# A Minibinder Sheet Against a Secreted Protein

The starting design is a 74-residue minibinder that lays its β-strands against a secreted protein. No experimental measurements are used here; structures and binding effects alike are computational predictions.

Target sequence: MLIKTTAAWLFTLGLACTTLSACAAQALQPDQVKPQGLSREQAQQVLEVALKHEDYKLGKPGVFIDGDLADENGNPPHPGYFDFSLGYNDPKAGATEYWGLFSVSTTTGDVWEINSCKRLTGPELKQLQGRIMSRTGKSLGDEKVQREGLGCDEEP

Starting binder: MKIDYTKPVQTLLLSVDEDRTAELQVAKNKKKPGAFRVLVVLRKDGVKITMIIDLDNPEEVEKLIERLKKIIEE

Here is the predicted structure of the unmutated complex.
Amino acid sequence: MLIKTTAAWLFTLGLACTTLSACAAQALQPDQVKPQGLSREQAQQVLEVALKHEDYKLGKPGVFIDGDLADENGNPPHPGYFDFSLGYNDPKAGATEYWGLFSVSTTTGDVWEINSCKRLTGPELKQLQGRIMSRTGKSLGDEKVQREGLGCDEEP
Amino acid sequence: MKIDYTKPVQTLLLSVDEDRTAELQVAKNKKKPGAFRVLVVLRKDGVKITMIIDLDNPEEVEKLIERLKKIIEE
Repeated sequence: MLIKTTAAWLFTLGLACTTLSACAAQALQPDQVKPQGLSREQAQQVLEVALKHEDYKLGKPGVFIDGDLADENGNPPHPGYFDFSLGYNDPKAGATEYWGLFSVSTTTGDVWEINSCKRLTGPELKQLQGRIMSRTGKSLGDEKVQREGLGCDEEP
Repeated sequence: MKIDYTKPVQTLLLSVDEDRTAELQVAKNKKKPGAFRVLVVLRKDGVKITMIIDLDNPEEVEKLIERLKKIIEE
């Protein structure tokens, strides 16, 4: 009874190549930031920097970041920000577990978890935000009105 | 399938079957007492739509739930 599951030749090669390509986008280079601000993909990179400092397990299978969020009219929910949900698809639970709802400023890289109203920090994030603001010419003070639209208390 | 408006955050799943669902995460708005921020993940006809909806009171949350039930039941 020698049934070698040669079907076990498996998808390993394709998966490995995909994961290696994703690692090249971990750091936002200063010359990639446009004066008008971050793209959604760049804002997600900023968010990932902040989340790693907070010890979110981004590499865990089933964890995902969804940046295709809109209001009920299809518009950006918070002008001046890209919004992201962080979730975990637990196959045993049959439902998604949502770990947070995050807003990233397009011009400063300021990052908030907007359900708990926690501003994310960290030394790597602060350096990245400094590079972003140098390119956009905007400061945290310039976006006060937009930040109030998040519905969180502003920390001095 | 009942919202406990005393909880700061909670999740509700509306489901007809595996292909027609609406997930809601209902969070209290910390700056606006009585208001809510709702993340909606709607799945129907092989399409996923994710929305953030700010609502002013529990009645608007209940109306959203009823609207979503109708959408997934169609």

On binder strand 4, T50 and I52 form backbone hydrogen bonds with target A70, while K48 makes a salt bridge to target D66. Strand 3 rests L39 and V41 on target Y98 and extends R37 toward target H78, L101, I114 and L150. Strand 2 meets target T96, Y98 and N115, and the loop after it touches the target around C117 and C152. Each design is compared with the baseline, the best design so far.

## The helix and the sheet face

Grafting K63E onto the starting design leaves its predicted grip on the target about the same. Neither side chain at this helix position holds a steady target contact, which probably explains why reversing the charge matters so little. The baseline keeps K63.

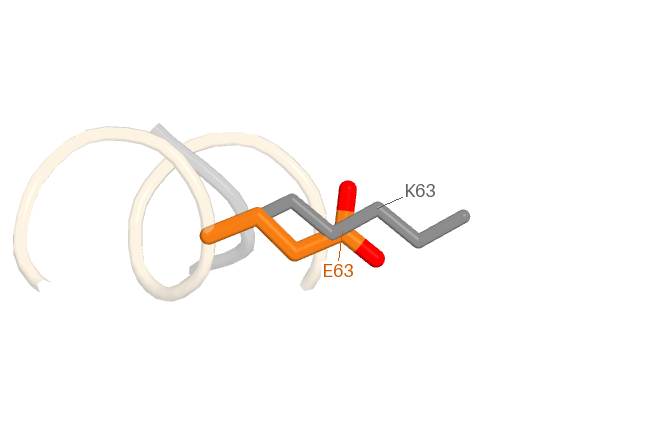
K63E, with no target residue near enough to draw; close-ups show the old side chain in gray, the new in orange and target residues in blue. Only one of the repeated predictions is pictured each time, with dashes for its possible hydrogen bonds; a bond that most other predictions lack is treated as absent in the text.

With A27L and L39F introduced, predicted affinity falls sharply, and no reliable binding pose emerges. In the baseline, A27 lies against target N115 and L39 against target Y98. Both replacements are larger and may crowd the interface, but this design cannot separate their effects. Neither is kept.

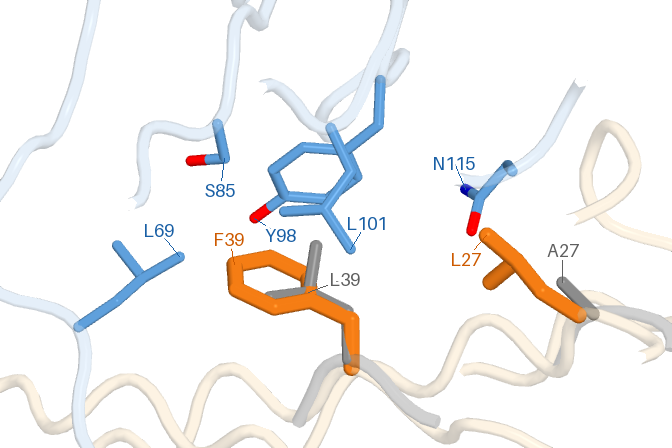
A27L and L39F overlaid on the earlier pose, near target L69, Y98, L101 and N115.

The pair L39M and I52R registers a steep drop in computed affinity and is discarded. The binder's placement becomes uncertain. I52 normally nestles among target L69, P77, D83 and L101, a largely nonpolar site where a charged arginine could be costly, although the methionine may also contribute.

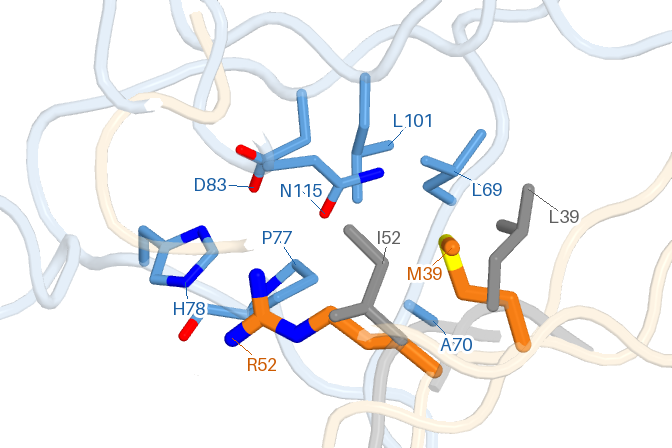
L39M and I52R overlaid on the earlier pose, near target L69, P77, D83 and L101.

## The loop and the edges of the sheet

The modelled interface after K31E is plausibly much less stable, with no dependable pose. The binder's lysine lies along target G151, C152 and D153, so a glutamate may be repelled by the aspartate. K31 stays.

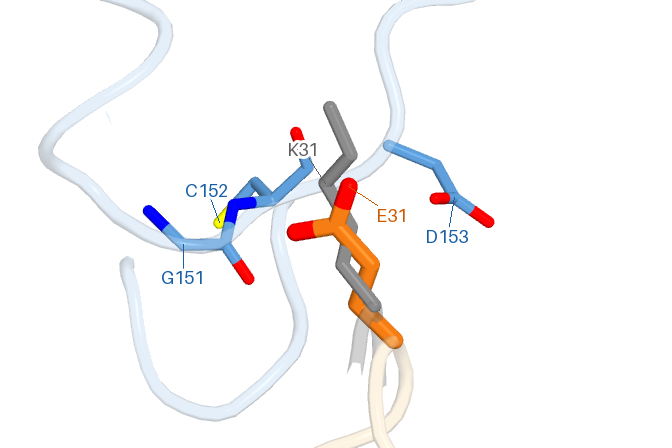
K31E beside target G151, C152 and D153.

Grafting Q25A onto the baseline improves its predicted grip. The strand 2 glutamine hydrogen-bonds to target N115, whereas alanine packs against target Y98. Binder K30 also loses its hydrogen bond to the backbone of target S116. A small nonpolar group by the aromatic ring seems worth more than these polar links, which must compete with water. This design becomes the baseline.

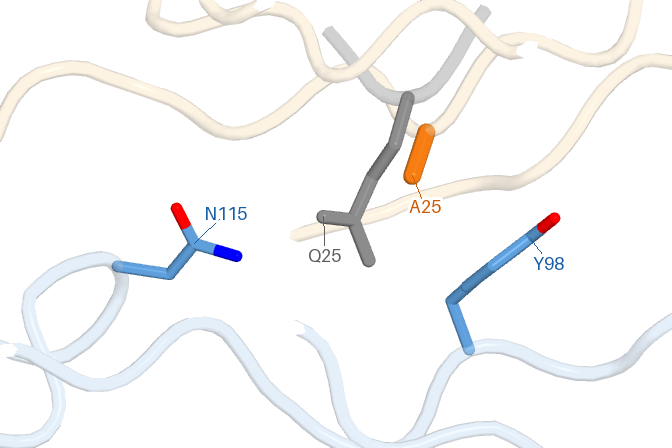
Q25A with target Y98 and N115.

With K31L and R37L introduced, predicted affinity plunges and the pose is left unresolved. In the baseline, K31 touches target C152, while R37 lies against target L101 and I114 and hydrogen-bonds to the backbone of I114 and L150. A leucine side chain cannot make such bonds, but either change could be responsible. Both are dropped.

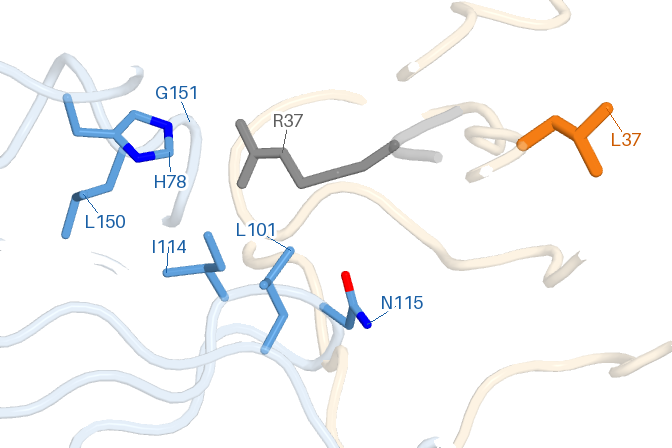
R37L overlaid on the earlier pose, near target H78, L101, I114 and L150.

The pair K30P and T50S registers a large rise in computed affinity. Proline extends the loop's contact from target S116 to C117 and may stiffen the loop. Serine keeps threonine's hydrogen bonds to target D66 and the A70 backbone, while giving up contact with target L69. The gain cannot be assigned to either change alone, and both enter the baseline.

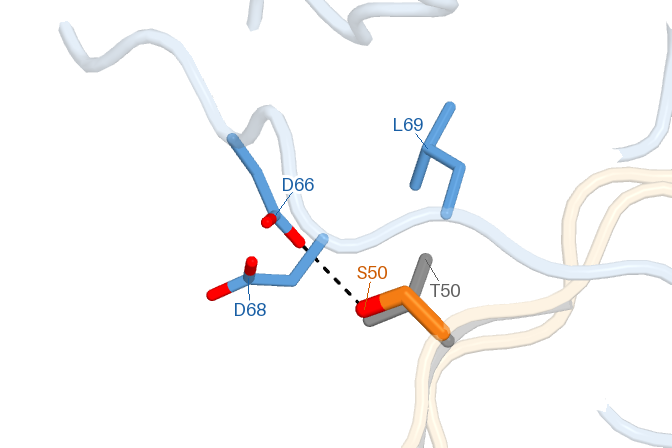
T50S beside target D66, D68 and L69.

## The central patch and its outskirts

The modelled interface after L39P and I52T is plausibly far less stable, and no convincing pose is found. L39 now covers target Y98 and L101, with I52 also against L101. Proline lacks the backbone NH used in strand pairing, and threonine offers less nonpolar surface than isoleucine, so either could undermine the fit. The baseline stands.

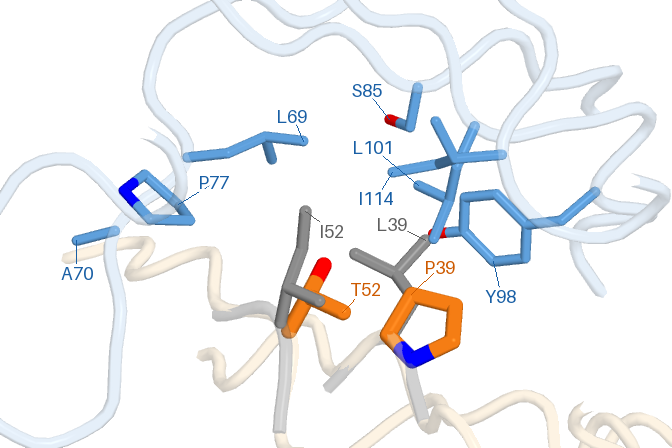
L39P and I52T overlaid on the earlier pose, near target L69, P77, Y98 and L101.

Grafting L39F alone onto the baseline greatly loosens its predicted grip. The ring keeps target Y98 and L101 and adds L69 and S85, and binder T11 gains contact with Y98. However, binder K31 loses target C117, R37 loses L101, and I53 loses E72. The extra bulk apparently displaces the rest of the interface, so L39 stays.

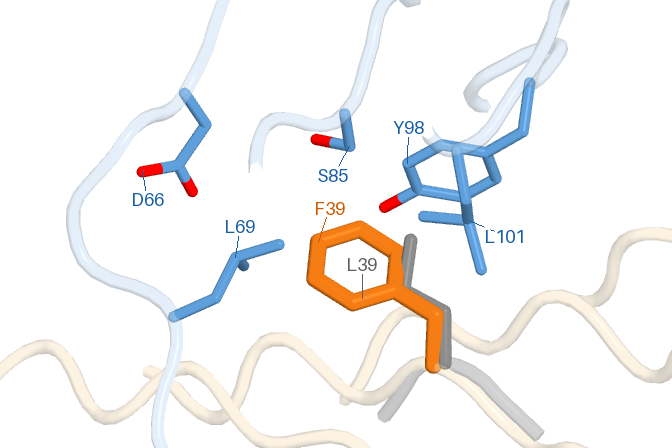
L39F among target L69, S85, Y98 and L101.

With N57S introduced, predicted affinity holds roughly steady. This binder loop position makes no lasting target contact as either asparagine or serine, and the baseline is unchanged.

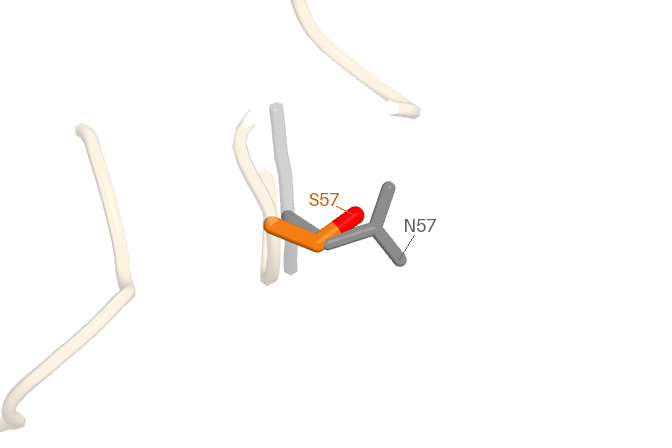
N57S, with no target residue close enough to draw.

K28Q registers essentially no shift in computed affinity. Both side chains only graze target N115 from strand 2, suggesting that the charge here contributes little. K28 is retained.

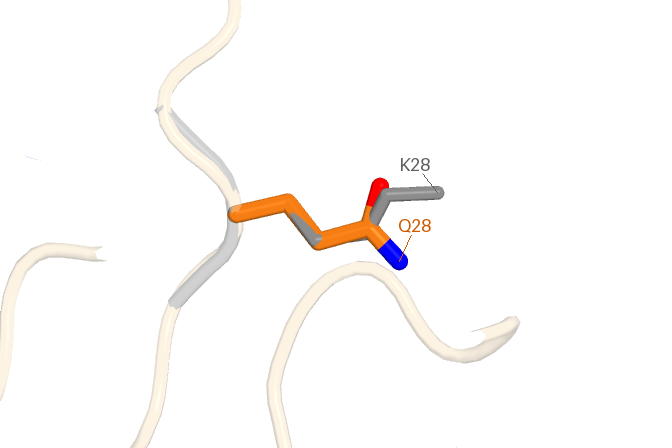
K28Q, with the old binder overlaid on the new pose and no target residue close enough to draw.

## Polar anchors and neighbouring positions

The modelled interface after E23I, R37E and R67E is plausibly much less stable, and the binder has no trustworthy placement. In the baseline, E23 hydrogen-bonds to target T96 and Y98, R37 bonds to the target backbone, and R67 on the helix forms a salt bridge with target E72. Each change removes the chemistry behind one of these links, so the cause cannot be narrowed down. None is kept.

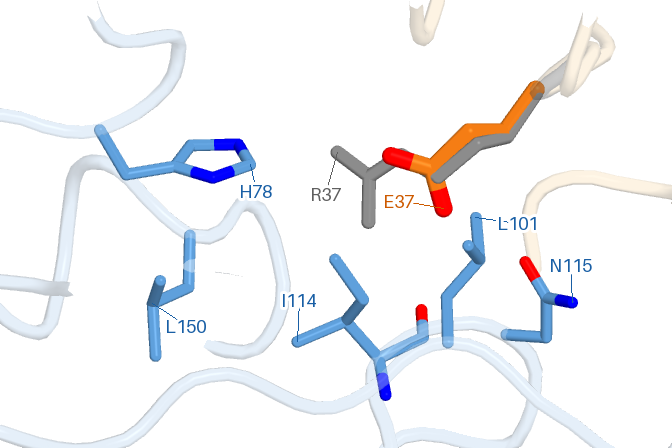
R37E overlaid on the earlier pose, near target H78, L101, I114 and L150.

Grafting S50M onto the baseline loosens its predicted grip. Methionine preserves the backbone pairing with target A70 and packs against D66 and L69, but cannot replace the hydroxyl's hydrogen bond to D66. Serine and threonine both make that bond, which appears to matter more than added packing. S50 stays.

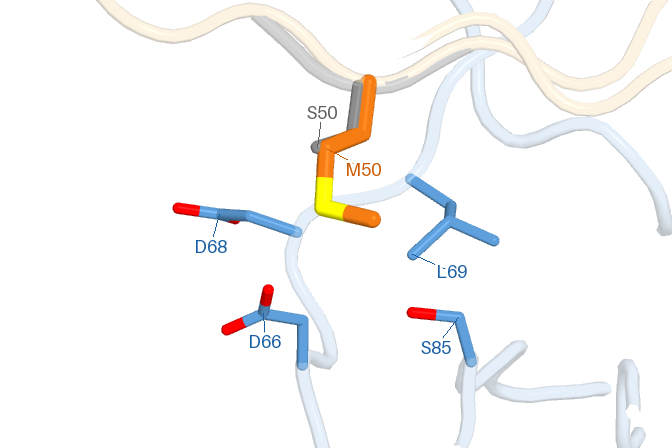
S50M beside target D66, D68, L69 and S85.

With I52Y introduced, predicted affinity falls steeply. Tyrosine retains the A70 pairing and contact with target P77 and L101, but trades L69 and D83 for H78 and I114. Binder R37 no longer rests on L101 and I114, and E23 stops packing against Y98. The ring seems to intrude on the arginine's space, and the baseline keeps I52.

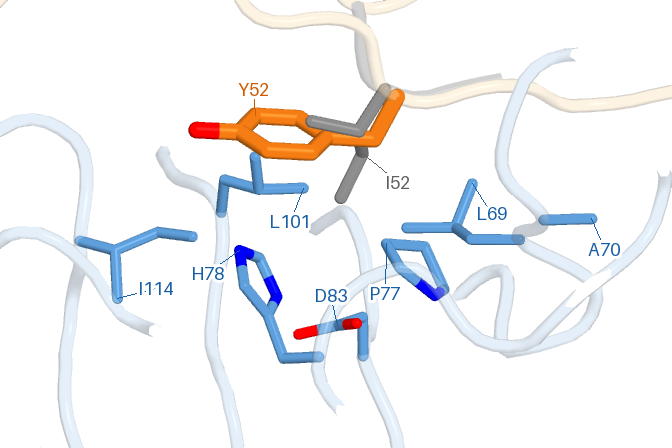
I52Y among target L69, P77, H78, D83, L101 and I114.

R37N registers a large drop in computed affinity, with no credible pose. Asparagine can donate hydrogen bonds, but is uncharged and probably too short to lie across target L101 and I114 while reaching the L150 backbone. This single change shows the model's dependence on R37, which is kept.

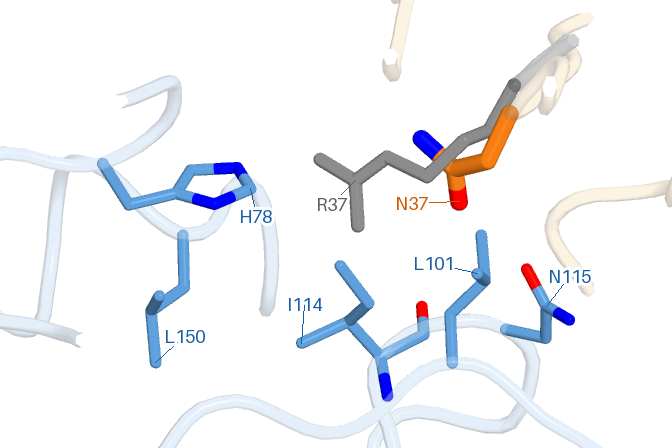
R37N near target H78, L101, I114 and L150.

The modelled interface after V9E, P33K and N57S is plausibly more stable. On strand 1, E9 just brushes target N115, where valine had no steady contact, and loop positions 33 and 57 still make none. N57S alone made little difference, which points tentatively to the other changes, but the contacts do not explain the gain. All three are carried forward.

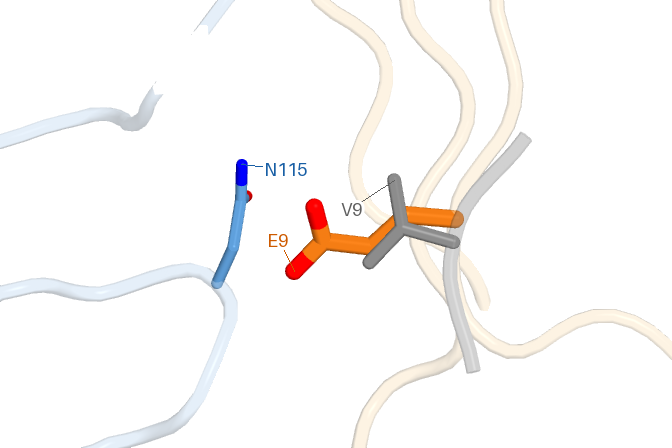
V9E near target N115.

## The complete interface

This last design is the best overall, carrying V9E, Q25A, K30P, P33K, T50S and N57S. It has a confidently modelled interface and is predicted to bind far better than the start.

Final binder: MKIDYTKPEQTLLLSVDEDRTAELAVAKNPKKKGAFRVLVVLRKDGVKISMIIDLDSPEEVEKLIERLKKIIEE

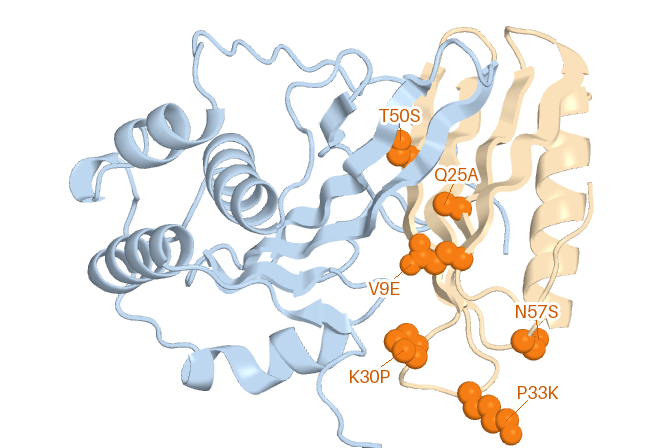
The final complex, with the target in pale blue, the binder in pale orange and side chains that differ from the start as orange spheres.

The predictions favor a binder that pairs strand 4 with target A70 and covers the patch around target L69, Y98 and L101 with modestly sized aliphatic side chains: L39, V41 and I52, with a small alanine at 25. They also favor a long arginine at 37 to reach the backbone of target I114 and L150, a small hydroxyl at 50 for target D66, and lysine at 31 beside target C152. Proline at 30 is supported only together with S50. Binder E23, A27, K48 and I53 complete the interface, though none is tested alone.

The changes to avoid, on these predictions, are aromatic rings at 39 or 52, a shorter side chain at 37, glutamate at 31 and methionine at 50. Added bulk in the centre can gain local contacts and still weaken predicted binding, apparently by unseating its neighbours.